# Side-chain swaps in a minibinder against a DUF4160 protein

The target is a DUF4160 domain-containing protein from Dyadobacter.

Target sequence: MPELLRLFGLRFFFYSNDHRPPHVHVRSNDGEARFSINPVNCLENNGLKKQDLYLAEAIVETNKDEFLRKWSEFFKS

Starting binder sequence: SEMIRGEIRRLKVERRALEGPGRAVLAKIDAAYEAPNSRAIRAEIRRLKRELKKYVVPVSKYEHQITALEAELDAIENNQ

All structures and effects on binding described here are computational predictions, not measurements.

## 1. E19D

Binder E19, in helix 1, rests against the target's loop residue F8 and hydrogen-bonds to its backbone. With aspartate here, the design ranks worse than the start, which remains the baseline. D19 only grazes target F8, and binder V56 loses contact with it. The shorter side chain probably cannot reach the backbone.

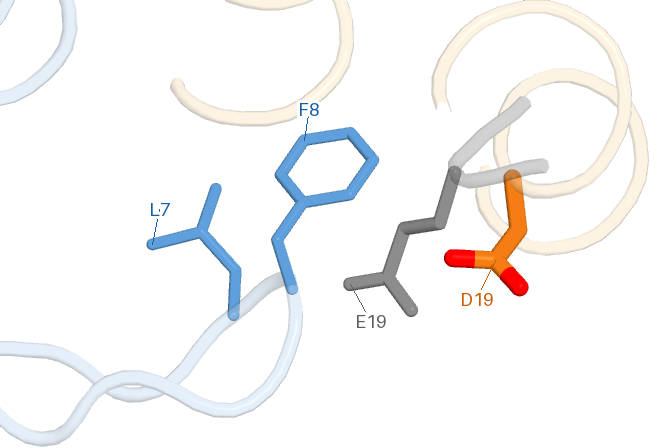
E19D beside target L7 and F8, with the old side chain gray, the new one orange and target residues blue. These views use one predicted model apiece and draw its polar contacts as dashes; the text follows the consensus of the predictions, so the two can differ.

## 2. E19I and R23Q

Binder E19 and R23 both hydrogen-bond to the target's F8 backbone, and R23 forms a salt bridge with target D52. Swapping both brings a large predicted loss. I19 and Q23 lie against F8, but these polar links are gone. That likely explains the loss, though each swap's share is unknown.

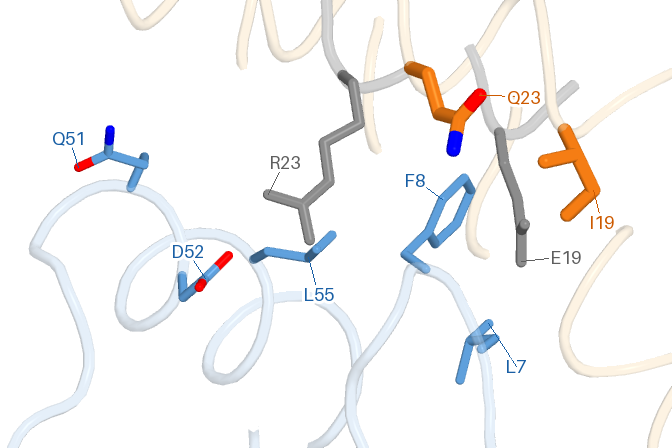
E19I and R23Q with target L7, F8, Q51, D52 and L55.

## 3. E19K

This swap reverses the charge of binder E19, a hydrogen-bond partner of target F8. It is predicted to be harmful. K19 still touches F8 but makes no backbone bond, suggesting that length alone is insufficient.

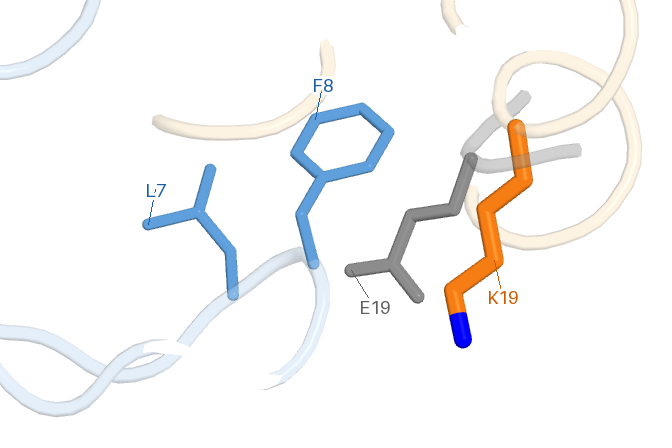
E19K near target L7 and F8.

## 4. E19M

Nonpolar methionine replaces binder E19 against target F8. The design ranks worse. M19 keeps the packing without the hydrogen bond, a plausible cause of the loss. Elsewhere, binder K49 reaches target Y54, while binder D30 and V56 lose target Q51 and F8, respectively.

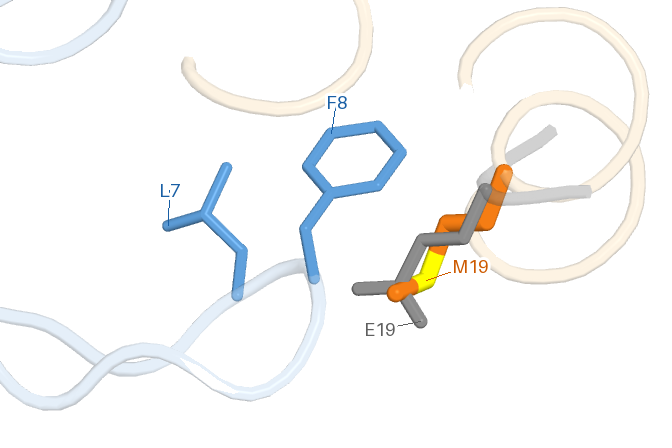
E19M near target L7 and F8.

## 5. D30Y

Binder D30, further along helix 1, sits against Q51 on a target helix. Tyrosine here gives a predicted loss. Y30 touches the same residue, so the contacts do not explain the result.

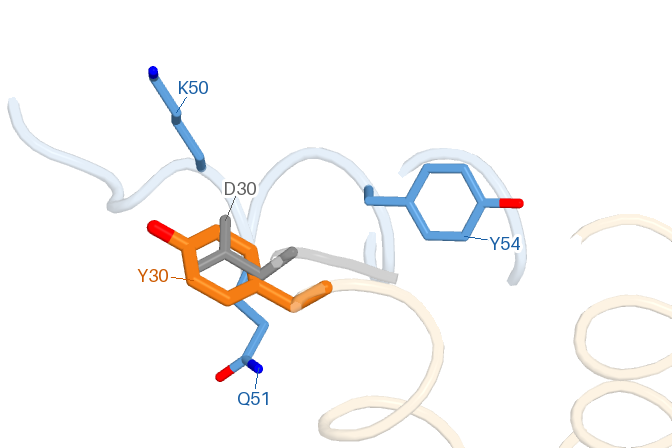
D30Y with target K50, Q51 and Y54.

## 6. V59A

Binder V59, in helix 2, contacts the hydrophobic target residues L7 and F8. The alanine design ranks better and becomes the baseline. A59 keeps both contacts and binder R15 now meets target L7, although target F8 loses its hydrogen bond from binder E19 and its contact with binder V56. A smaller side chain may let the helices settle more comfortably against the target.

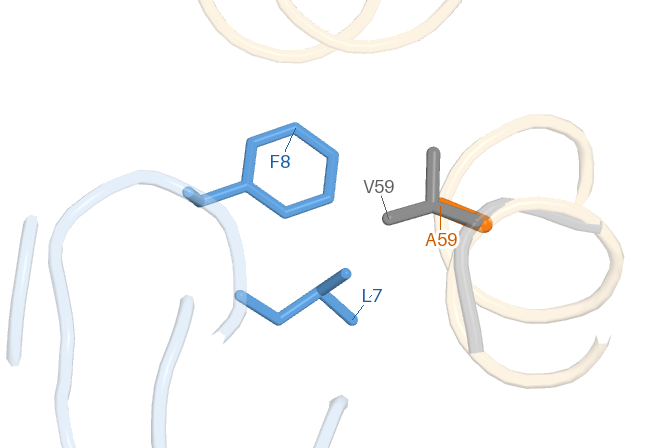
V59A against target L7 and F8.

## 7. G22A and D30I

In binder helix 1, G22 only brushes target F8, while D30 lies against target Q51. Together, the swaps rank far worse, and the binder can no longer be placed on the target with confidence. An added methyl might crowd F8, or isoleucine might suit polar Q51 poorly, but neither effect is isolated.

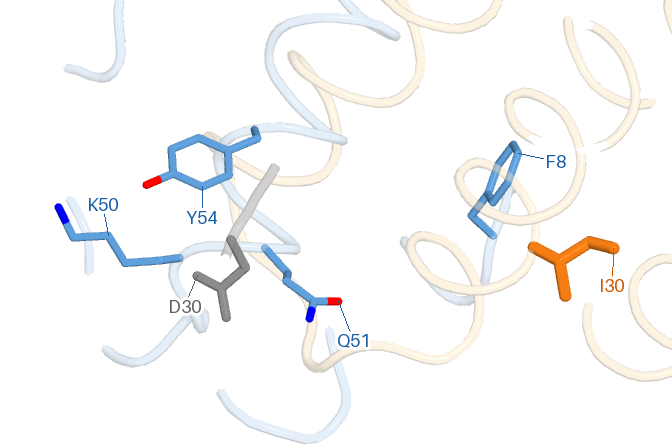
D30I, with the variant overlaid on the earlier design's pose, and target F8, K50, Q51 and Y54.

## 8. A59Y

Tyrosine replaces binder A59, whose methyl group touches target L7 and F8. The predicted loss is large. Y59 retains both contacts and even hydrogen-bonds to the F8 backbone, but binder R15 parts from L7. The ring's bulk probably costs more than the new bond provides.

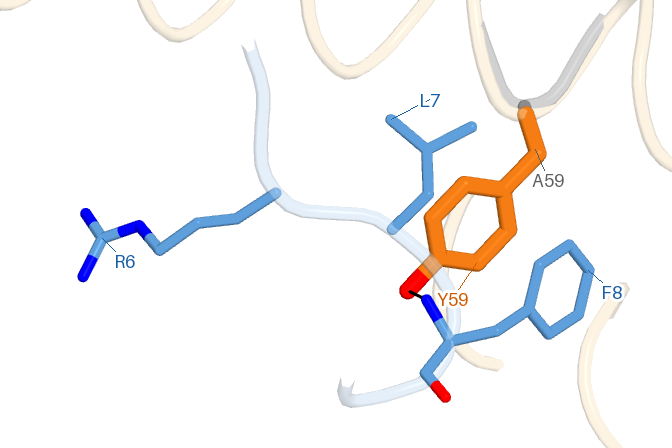
A59Y with target R6, L7 and F8.

## 9. S60F

Binder S60, in helix 2, hydrogen-bonds to target N63. Phenylalanine is predicted to be very harmful. F60 spreads across target L5, I59, T62 and N63, but N63 loses its hydrogen bonds to binder positions 60 and 64, and binder V56 leaves target A58. Broader packing appears to be a poor exchange for these polar links.

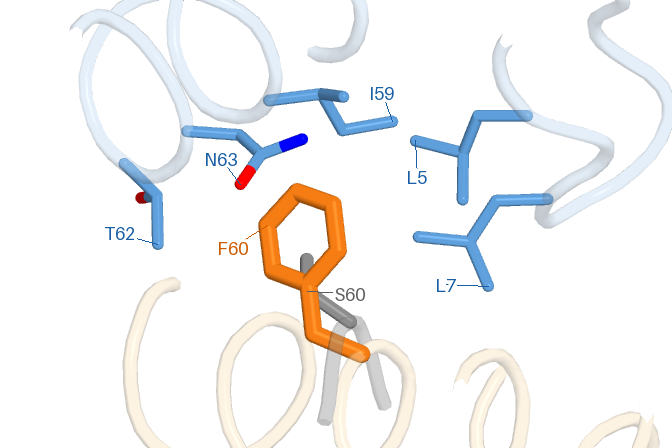
S60F among target L5, L7, I59, T62 and N63.

## 10. A59I

Branched isoleucine takes the place of binder A59 against target L7 and F8. The design ranks far worse. Both contacts persist, but binder R15 loses target L7, and binder R23 lies against F8 while giving up its salt bridge to target D52. Since alanine outranks valine, tyrosine and isoleucine, space here seems tight.

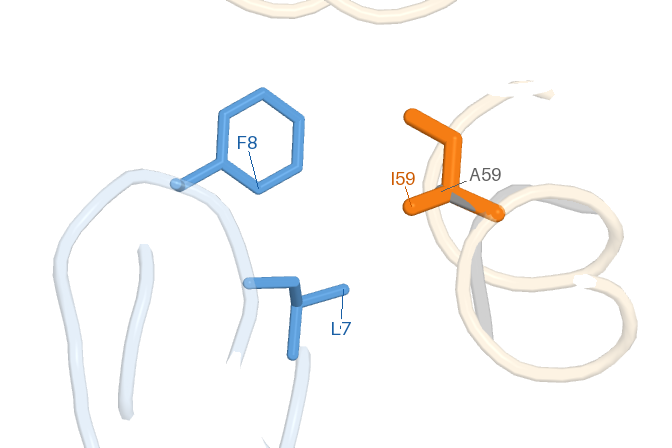
A59I against target L7 and F8.

## 11. Y33R

Binder Y33, in helix 1, leans on target Y54. The swap to arginine yields a predicted loss. R33 touches Y54 and adds a hydrogen bond to it, while binder E19 and V56 recover their starting interactions with target F8. An aromatic ring may simply suit Y54 better than a flexible, charged chain does.

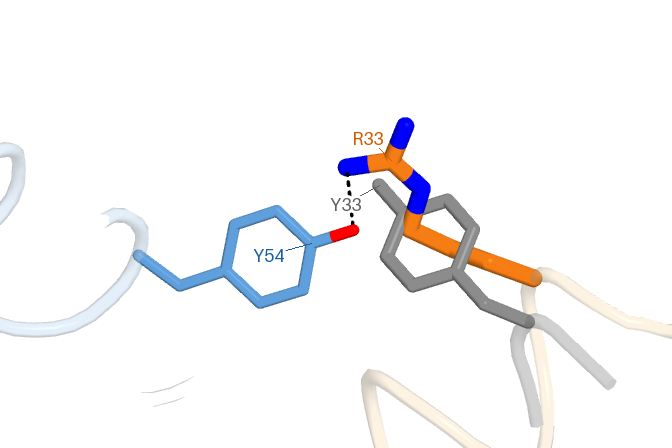
Y33R beside target Y54.

## 12. A27L

Binder A27, in helix 1, has only marginal contact with target Q51. Leucine is predicted to be harmless, ranking about the same, and is not carried forward. L27 scarcely reaches Q51 either, suggesting a peripheral position. Binder E19 and V56 again recover their starting interactions with target F8.

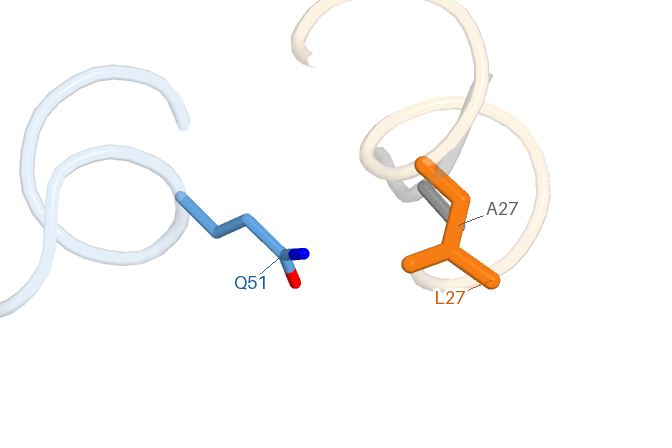
A27L near target Q51.

## 13. H64L

Binder H64, in helix 2, hydrogen-bonds to target N63. With leucine, the design ranks worse. L64 makes no lasting contact with the target, probably because its hydrocarbon side chain offers the asparagine amide no bonding partner.

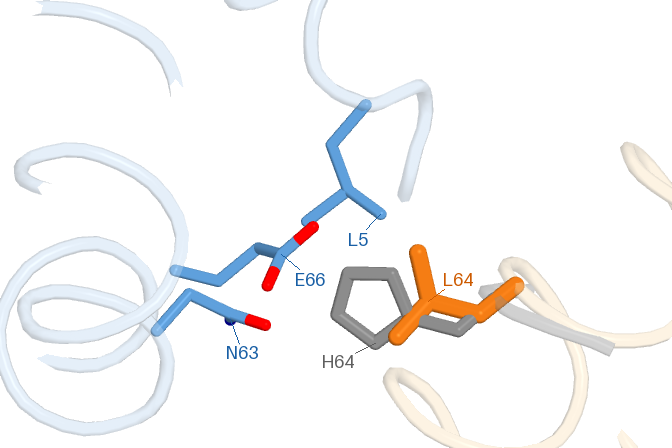
H64L with target L5, N63 and E66.

## 14. V56F

Binder V56, in helix 2, nestles against A58, I59 and T62 on the target helix. Phenylalanine causes a large predicted loss. F56 adds contacts with target F8 and L55, but binder R23 loses its backbone hydrogen bond and salt bridge, and target Y54 touches binder K49 instead of I29. The larger ring likely displaces helix 1 from its partners.

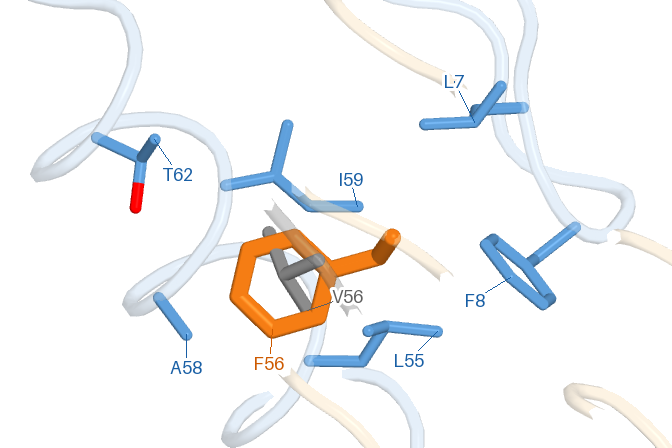
V56F among target L7, F8, L55, A58, I59 and T62.

## 15. E19Y

In the current baseline, binder E19 touches target F8 without a hydrogen bond. Tyrosine is predicted to be helpful and joins V59A in the baseline. Y19 lies against target L7 and F8 and bonds to the F8 backbone. Combining packing with that bond may distinguish it from the other replacements here, although those were made with valine at binder position 59.

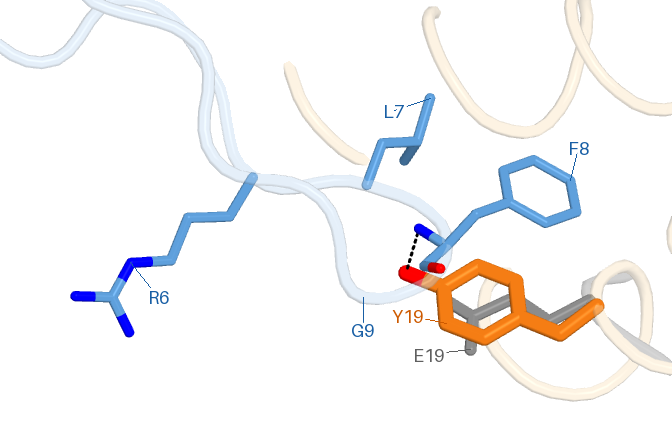
E19Y with target R6, L7, F8 and G9.

## 16. D30E and E63Q

Binder D30 contacts target Q51, and binder E63, in helix 2, contacts target L5 and L7. The paired swaps give a predicted gain, and both are kept. E30 hydrogen-bonds to target Q51 and rests against it and Y54, while binder Q63 keeps the same neighbors. Longer reach at position 30 or less charge beside the leucines could be responsible; the two cannot be separated.

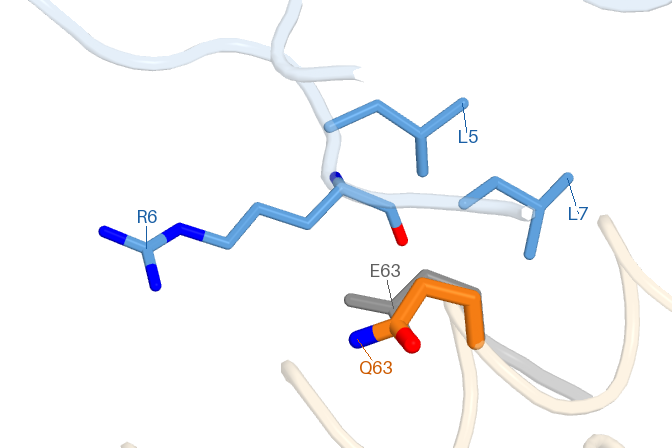
E63Q with target L5, R6 and L7.

## Final design and target preferences

Design 16 is the best overall. It carries E19Y, D30E, V59A and E63Q, ranks far better than the start and has a confidently predicted interface.

Final binder sequence: SEMIRGEIRRLKVERRALYGPGRAVLAKIEAAYEAPNSRAIRAEIRRLKRELKKYVVPASKYQHQITALEAELDAIENNQ

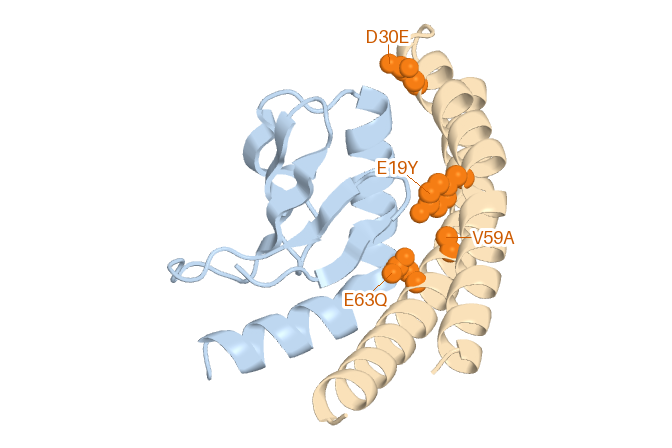
The final complex, with the target pale blue, the binder pale orange and side chains that differ from the start as orange spheres.

The predictions favor a binder that covers target L7 and F8 while hydrogen-bonding to the F8 backbone. Binder Y19 does both, and R23 links that backbone to target D52. Along the target helix, binder L26, I29, L52 and V56 supply hydrophobic packing, and tyrosine is preferred over arginine at binder position 33, opposite target Y54. Target N63 favors hydrogen-bonding partners such as binder S60 and H64. Binder E30 and Q63 are favored as a pair.

Compact side chains rank best at two positions in binder helix 2: valine at 56 and alanine at 59. The predictions argue against bulk at binder positions 56, 59 and 60, and against replacements at 19, 60 or 64 that make no hydrogen bond to the target. Extra contacts at one position tend to rank poorly when they cost polar links elsewhere.